Reading an antibody interface on RsfS, one mutation at a time

On the bacterial ribosomal silencing factor RsfS, a few strands and their neighboring helices and loops form a surface where aromatic and aliphatic side chains lie among acidic ones. This is the patch covered by our binder, an antibody Fv.

The target sequence: MQGTELQQFVIDKLEDSKAQDIVSIDVRGKSNITDCMVICTGTSNRHLMSVAHNLVDDCREAGIMPLGVEGQGISDWIIVDLGELMVHVMQEDSRRMYELEKLWS

The starting Fv: VH: EVQLVESGGGLVQPGGSLKLSCAASGFTFSKYSFNWVRQAPGKGLEWVARINNRGLLYDTYYADSVKDRFTISRDDSKNTAYLQMNNLKTEDTAVYYCARGGGVPPRSFDYWGQGTLVTVSS VL: QTVVTQEPSLTVSPGGTVTLTCGSSTGAITGGNGVNWVQQKPGQAPRGLIGSKNKRLSGTPARFSGSLLGGKAALTLSGVQPEDEAEYYCLLVSITYTVFGGGTKLTVL

Structure prediction before any mutation:
């Protein structure tokens, strides 16, 4: 599973976990590290961890092995690294502060 | 124990080049951002550059005073960050420190090396 | 261009309480600005004291505390010791830049 199929799979799983304001950003031509960033909002540290944990489990069940997860624990920003796709789960305040959408659009 | 060791400083003439290294140990290097911070003799601390980790796409940021002359980089397989300094000027004379930044978010400056001296003089 | 302003110097008696402040030219400082505090003793490399969210870093004595007061960042030392005589820098970590304040020289008399 790769490309737009992987992207849609991830978006569907984030929606299942009640993540808010899901946005995808194509970074091909701007970065050689990944193809796409998917950014979403969680409502609490606990919700962020639940969203990320569920995504990792769903990926593993689908035969997609994450390269890593960063920001676990007491954090307002978690990254799930899927290689061609970087998933950012953020609290609203951190999302507004860092404005990744503006930086990479 | 967390350690950062800077090297590569020395005496260089204006217009010259120098490459600094920051060798790290005692932690998972790939999880963190890294900064170069300099201190001119008798002056305060001045931020020079940051390189983020893979999760933030290894993006780099520079102080205006060094932009287009300096390049920060990292090699996660060697646990080392670098600062390539080109077209050096006398005002670049300083002790250069490597500082470990936060991972995600890259908000912290917790561990520092002892610094390496760069002198730019005719 | 963002400027971070600190008191150039402060004096405190041993056992006393002092508060160092850190202001930004771009507006009020919030917890999201990545405020850090760094100590530098004469002839030594800097050391981190307080990280983001006002968290004491490893080895920082409990007498140091970070807070946000009236749109500024604050570092409070309660029960100051002679070894706290040093220069204290605040810094703001943002998306594309990091800015150090000019530093506060704390004298313990």
């Amino acid at each position: 599973m790769q490309g737009t199929e992987l992207q849609q799979f991830v978006i569907d799983k984030l929606e299942d976990s009640k993540a808010q304001d899901i946005v995808s950003i194509d970074v091909r031509g701007k970065s050689n590290i990944t193809d796409c960033m998917v950014i979403c909002t969680g409502t609490s540290n606990r919700h962020l961890m639940s969203v990320a944990h569920n995504l990792v489990d769903d990926c593993r069940e689908a035969g997609i092995m994450p390269l890593g997860v960063e920001g676990q624990g007491i954090s307002d920003w978690i990254i799930v690294d899927l290689g061609e796709l970087m998933v950012h789960v953020m609290q609203e305040d951190s999302r507004r502060m860092y404005e990744l959408e503006k930086l990479w659009s | 124990e967390v350690q950062l060791v800077e090297s590569g400083g020395g005496l260089v003439q204006p217009g010259g080049s120098l490459k600094l290294s920051c060798a790290a140990s005692g932690f998972t290097f790939s999880k963190y951002s890294f900064n170069w911070v300099r201190q001119a003799p008798g002056k305060g601390l001045e931020w020079v550059a940051r390189i983020n980790n893979r999760g933030l796409l290894y993006d780099t940021y520079y102080a205006d005073s060094v932009k287009d002359r300096f390049t920060i980089s990292r090699d996660d397989s060697k646990n080392t960050a670098y600062l390539q300094m080109n077209n050096l000027k006398t005002e670049d004379t300083a002790v250069y420190y490597c500082a470990r930044g936060g991972g995600v978010p890259p908000r912290s400056f917790d561990y520092w090396g002892q610094g390496t001296l760069v002198t730019v003089s005719s | 261009q963002t400027v971070v302003t600190q008191e150039p110097s402060l004096t405190v008696s041993p056992g006393g309480t002092v508060t160092l402040t850190c202001g930004s030219s771009t507006g009020a400082i919030t917890g999201g600005n990545g405020v850090n505090w760094v100590q530098q003793k004469p002839g030594q490399a800097p050391r981190g004291l307080i990280g983001s969210k006002n968290k004491r870093l490893s080895g920082t004595p409990a007498r140091f505390s970070g807070s946000l007061l009236g749109g500024k960042a604050a570092l409070t030392l309660s029960g100051v010791q002679p070894e706290d005589e040093a220069e204290y820098y605040c810094l703001l970590v943002s998306i594309t830049y990091t800015v150090f304040g000019g530093g506060t020289k704390l004298t313990v008399l």

Every structure and binding effect here is predicted by computation, and none is measured in a lab. Residues are numbered sequentially along each chain, not by an antibody scheme.

At the start, heavy-chain CDR-H2 lies against target I33, T34, M37, W77 and W104 and makes polar contacts with target E70 and D81. CDR-H3 covers the area around target W77 and Y98, while the light chain reaches target D76, M97 and Y98. Each variant is compared with the template, meaning the best design so far, and replaces it only by outscoring it.

What does heavy-chain P106V do in CDR-H3?

Result: It scores level with the template and is not kept. The proline only grazes target Y98, and valine has no lasting contact. Light-chain N33 gains hydrogen bonds to target D76 and S94, and light-chain I95 meets target L100, while heavy-chain R107 loses its bond to target S94.

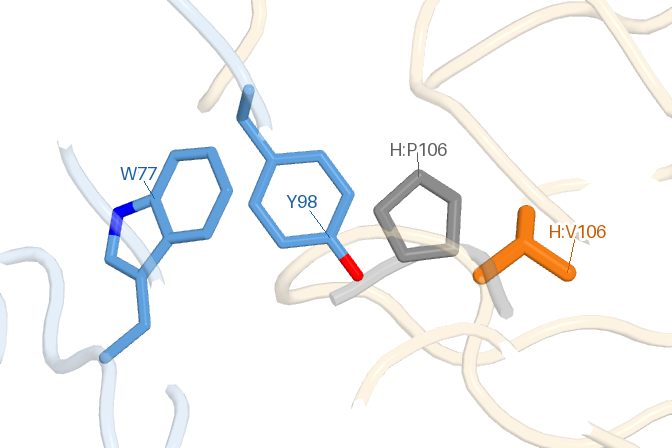
Heavy-chain P106V near target W77 and Y98, with the old side chain gray, the new one orange and target residues blue. Here and below, any dashes link polar atoms that lie close in one sampled model; the text follows the consensus of the predictions, so the two can differ.

What happens with heavy-chain R54S in CDR-H2?

Result: The mutation is predicted to impair binding severely. Arginine rests against target I33 and forms a salt bridge with target D81. Serine is short and uncharged, so it probably can do neither, though the variant cannot be placed reliably on the target.

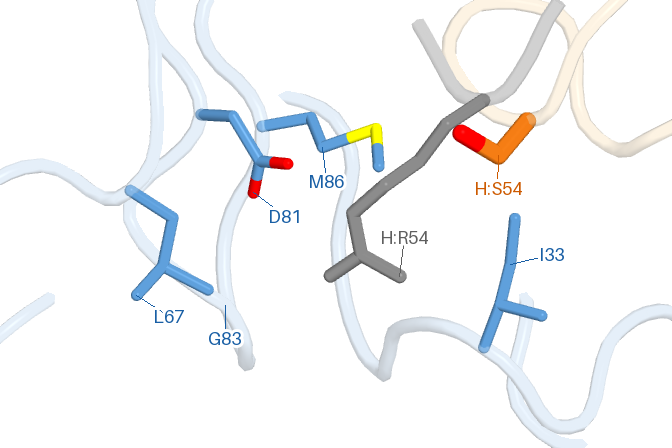
Heavy-chain R54S with target I33, L67, D81, G83 and M86.

How does light-chain G31D fare in CDR-L1?

Result: It scores above the template and is carried forward. Neither glycine nor aspartate holds a steady contact with RsfS, so the contacts do not explain the gain. Replacing a flexible glycine might steady the loop, but that is a guess.

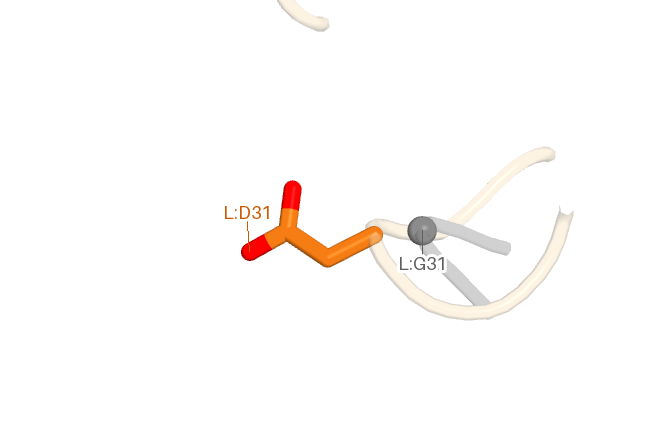
Light-chain G31D, with no target residue close enough to be drawn.

What about light-chain N33R, in the same loop?

Result: Predicted binding is about the same, and the template stands. Asparagine only brushes target M97, whereas arginine lies against it and forms salt bridges with target D76 and D93. The cost of ordering a long side chain and stripping water from the charges may cancel their benefit.

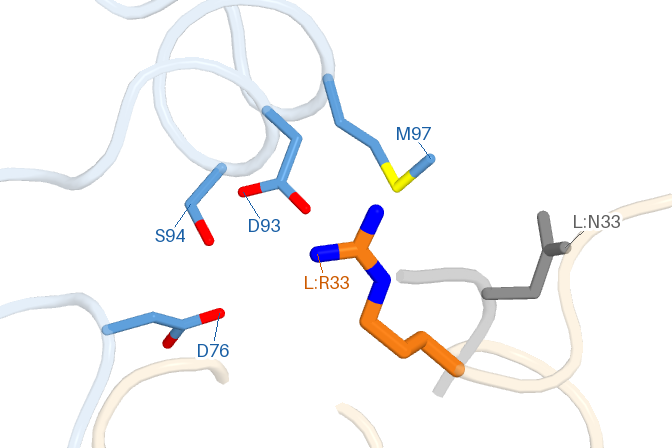
Light-chain N33R with target D76, D93, S94 and M97.

What is the effect of heavy-chain L57I in CDR-H2?

Result: This variant is expected to be a much weaker binder. Leucine nestles against target I33, T34, M37 and W104, and isoleucine keeps all but I33. Heavy-chain V104 also loses target E70, while heavy-chain R54 picks up target M86. Isoleucine matches leucine in size but branches nearer the backbone, which suggests that this site is sensitive to shape.

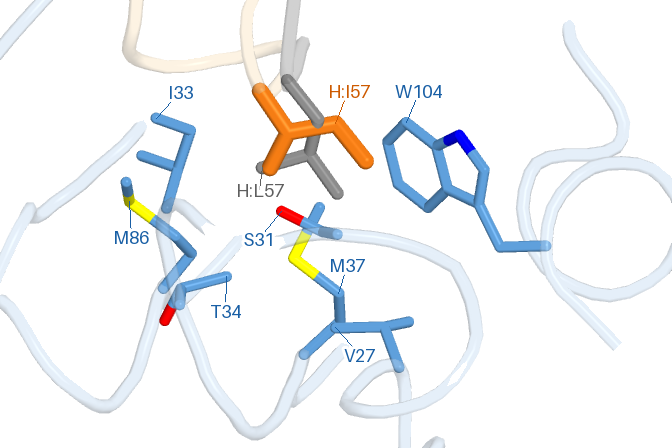
Heavy-chain L57I among target residues including I33, T34, M37 and W104.

How does CDR-H3 respond to heavy-chain P105D?

Result: The change is computed to be roughly neutral, so proline stays. Its ring sits against target W77 and Y98, while aspartate touches only W77. Heavy-chain R107 loses its hydrogen bond to target Y98, but heavy-chain L56 now reaches that tyrosine, perhaps compensating.

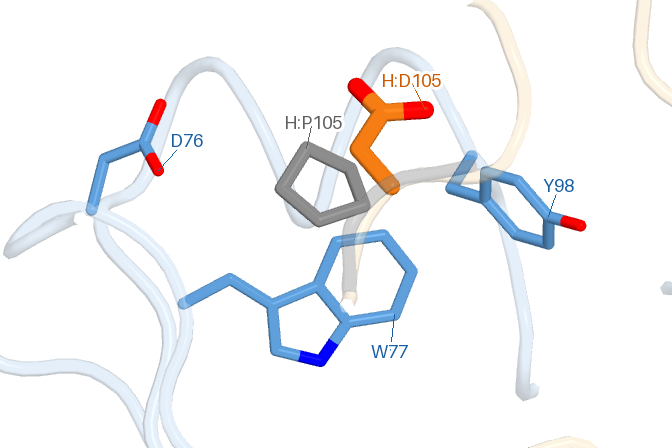
Heavy-chain P105D with target D76, W77 and Y98.

What does heavy-chain L57K do in CDR-H2?

Result: It scores far below the template. No dependable bound structure emerges, so the new contacts are unknown. Lysine would bring a charge to leucine's largely nonpolar site among target I33, T34, M37 and W104, a likely source of the penalty.

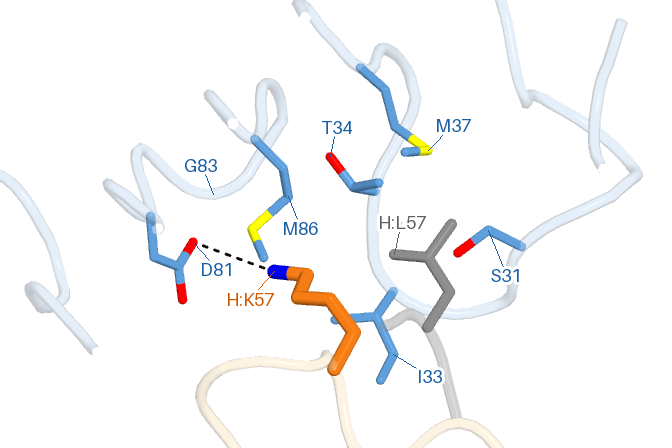
Heavy-chain L57K with target residues including I33, T34, M37 and D81.

And heavy-chain G55M, also in CDR-H2?

Result: The mutation is expected to hurt. Glycine makes glancing contact with target I79, M86 and H88. Methionine spreads across target G68, V69, E70, I79 and D81, and heavy-chain L57 gains target M86. The added bulk may strain the loop or crowd the acidic groups, outweighing the extra contact.

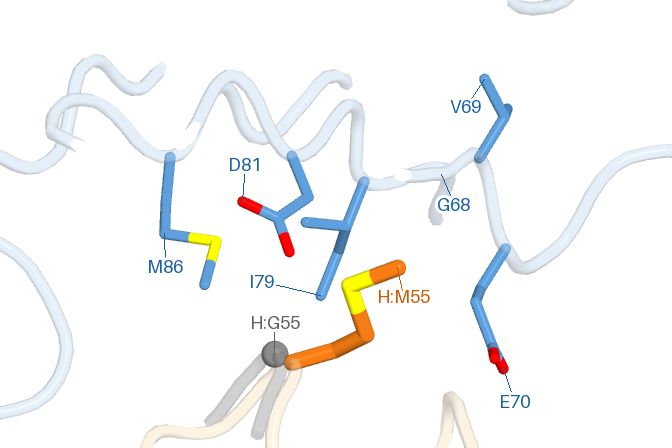
Heavy-chain G55M with target G68, V69, E70, I79, D81 and M86.

How does heavy-chain L57F compare with the template?

Result: It is computed to be strongly unfavorable. Leucine's fit against target I33, T34, M37 and W104 gives way to a complex too uncertain to interpret. Phenylalanine is hydrophobic too, but its broad, rigid ring probably does not suit the space.

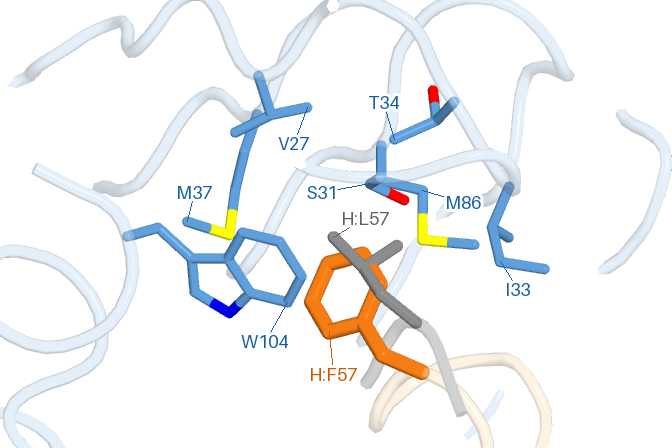
Heavy-chain L57F among target residues including I33, T34, M37 and W104.

What follows from heavy-chain R107D, a charge reversal in CDR-H3?

Result: It is predicted to improve binding and joins light-chain G31D in the template. Arginine forms a salt bridge with target D76, hydrogen-bonds to target S94 and Y98, and leans on that tyrosine. Aspartate merely skims target Y98, and heavy-chain P106 loses touch with it. Meanwhile, light-chain N33 settles against target M97 and light-chain I95 against target L100. The local contacts do not explain the gain, but removing a bulky residue may let the light chain sit better.

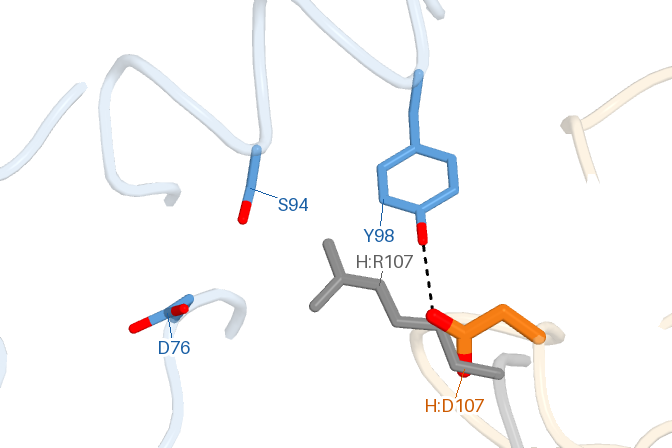
Heavy-chain R107D with target D76, S94 and Y98.

Where does heavy-chain G55I in CDR-H2 land?

Result: The variant scores well below the template, a large drop. Glycine's faint contacts are replaced by isoleucine pressing on target E70, I79 and M86. Heavy-chain D59 gains a hydrogen bond to target W104, but heavy-chain L57 loses target T34 and light-chain I95 loses target L100. As with methionine, bulk seems poorly accommodated, and branching beside the backbone may add strain.

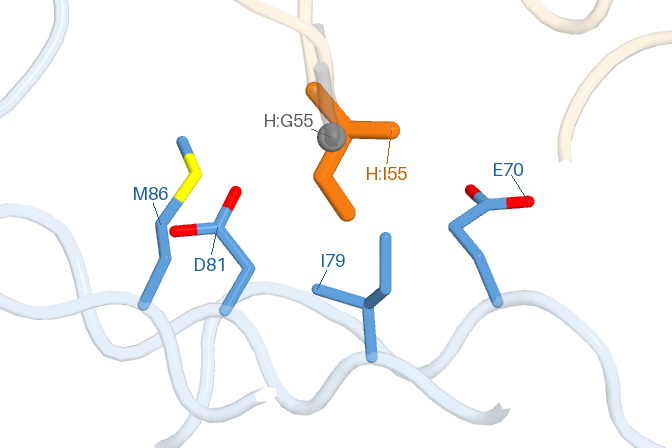
Heavy-chain G55I with target E70, I79, D81 and M86.

What about heavy-chain L56R, next door?

Result: A weaker binder is expected. In this template, leucine touches target W77 and L100, and arginine retains only W77. Losing nonpolar contact while placing a charge on a hydrophobic surface plausibly accounts for the decline.

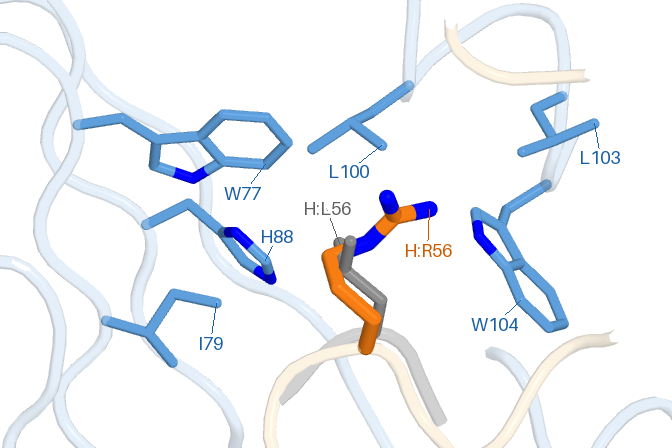
Heavy-chain L56R with target residues including W77, I79, L100 and W104.

What does light-chain N33F do in CDR-L1?

Result: It scores on a par with the template and is set aside. Asparagine now rests on target M97, and phenylalanine keeps that contact while adding target D93. Together with the arginine variant, this suggests a tolerant position where extra contact earns little.

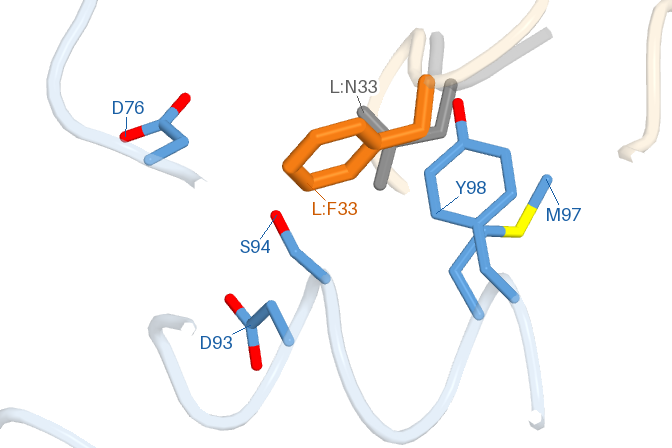
Light-chain N33F with target D76, D93, S94, M97 and Y98.

How does heavy-chain P105S fare in CDR-H3?

Result: The mutation is computed to be unfavorable. Serine, like proline, contacts target W77 and Y98. Heavy-chain K31 gains target E70 and heavy-chain P106 gains target Y98, while light-chain N33 loses target M97. These shifts offer no clear explanation. Nor does losing the proline ring alone, since aspartate is tolerated here, albeit in an earlier template.

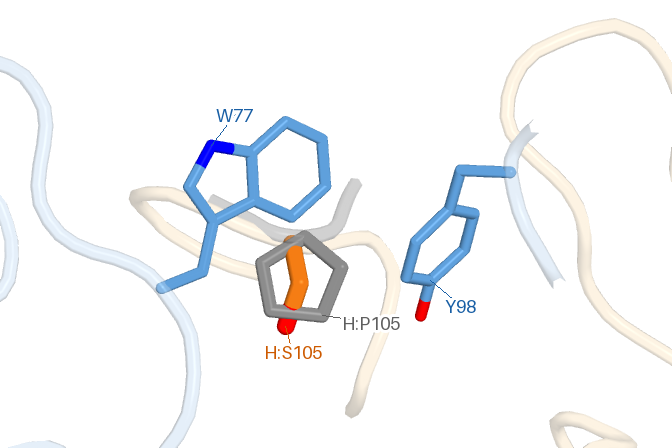
Heavy-chain P105S with target W77 and Y98.

What is the effect of heavy-chain R54N in CDR-H2?

Result: It is expected to hurt a great deal. Asparagine hydrogen-bonds to target D81 but lacks arginine's salt bridge and its contact with target I33. Heavy-chain L56 and D59 make new contacts with target W104, while heavy-chain L57 loses target T34. With serine also faring badly, the position appears to need arginine's charge, its reach or both.

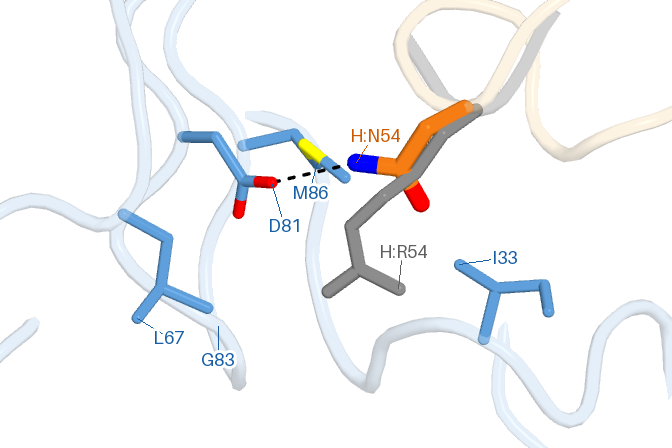
Heavy-chain R54N with target I33, L67, D81, G83 and M86.

And heavy-chain N53T, just beside it?

Result: This mutation is expected to help, and it enters the template. Asparagine hydrogen-bonds to target E70 in the starting design but hardly reaches it in the current template. Threonine makes that bond, and the backbone of heavy-chain G55 bonds to target E70 as well, although light-chain I95 loses target L100. The compact hydroxyl side chain may help arrange the loop around the carboxylate.

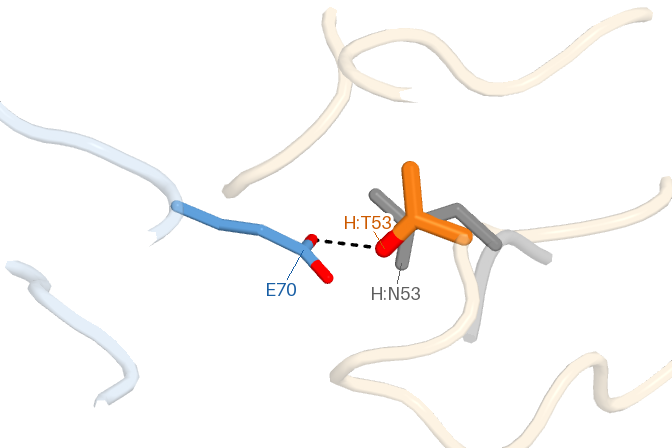
Heavy-chain N53T with target E70.

What happens with heavy-chain V104L in CDR-H3?

Result: Predicted binding changes little, and valine stays. Both residues lie against target E70, W77 and I79, and leucine also reaches target I78. There seems to be room for a longer aliphatic side chain, but little reward for it.

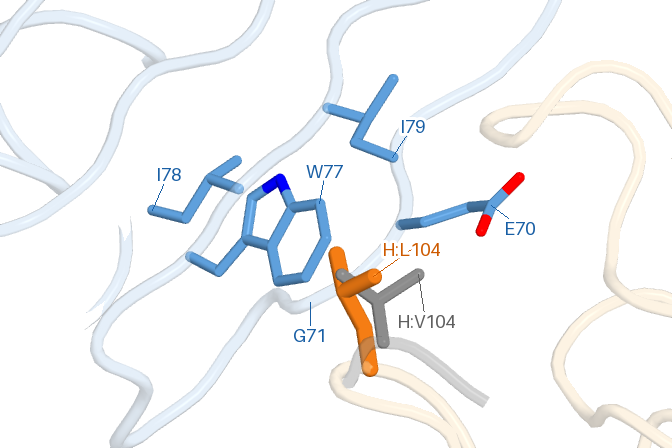
Heavy-chain V104L with target E70, G71, W77, I78 and I79.

The best design of the series combines light-chain G31D with heavy-chain N53T/R107D. It scores far above the start, and its interface is predicted with confidence.

Its sequence: VH: EVQLVESGGGLVQPGGSLKLSCAASGFTFSKYSFNWVRQAPGKGLEWVARINTRGLLYDTYYADSVKDRFTISRDDSKNTAYLQMNNLKTEDTAVYYCARGGGVPPDSFDYWGQGTLVTVSS VL: QTVVTQEPSLTVSPGGTVTLTCGSSTGAITDGNGVNWVQQKPGQAPRGLIGSKNKRLSGTPARFSGSLLGGKAALTLSGVQPEDEAEYYCLLVSITYTVFGGGTKLTVL

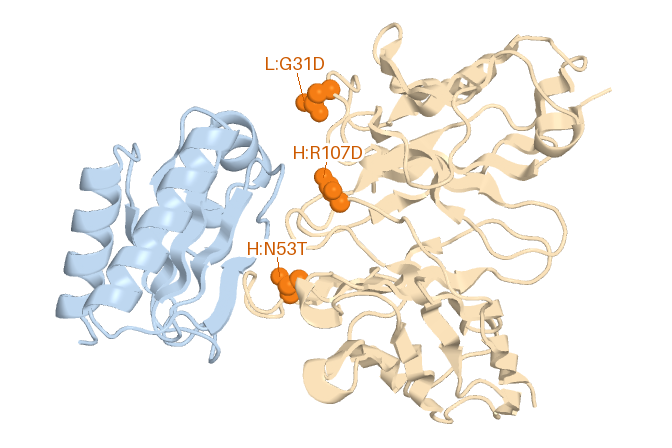
The whole final complex, with RsfS pale blue, the Fv pale orange, and light-chain G31D and heavy-chain N53T/R107D as orange spheres.

So what does RsfS want from a binder? The predictions chiefly favor a closely fitted heavy-chain CDR-H2. That means threonine at 53 to hydrogen-bond with target E70, arginine at 54 to pair with target D81 and cover target I33, and glycine at 55, whose backbone also engages target E70. Heavy-chain L56 supplies a nonpolar partner for target W77 and I79, and heavy-chain L57 does the same for target I33, T34 and W104.

Beyond that loop, the predictions favor an aliphatic residue at heavy-chain 104 against target W77 and I79, proline over serine at heavy-chain 105, and aspartate over arginine at heavy-chain 107. Aspartate is also preferred to glycine at light-chain 31, despite making no steady contact. Light-chain K53 and I95 meet target D76 and Y98, respectively, but neither is tested by mutation.

The changes to avoid, by these predictions, cluster in the heavy chain: a short neutral residue at 54, bulk at 55, positive charge at 56 or 57, and even a differently shaped hydrophobic residue at 57. Added contact at light-chain 33 or heavy-chain 104 brings no clear computed benefit, so fit appears to matter more here than how much of the target a side chain touches.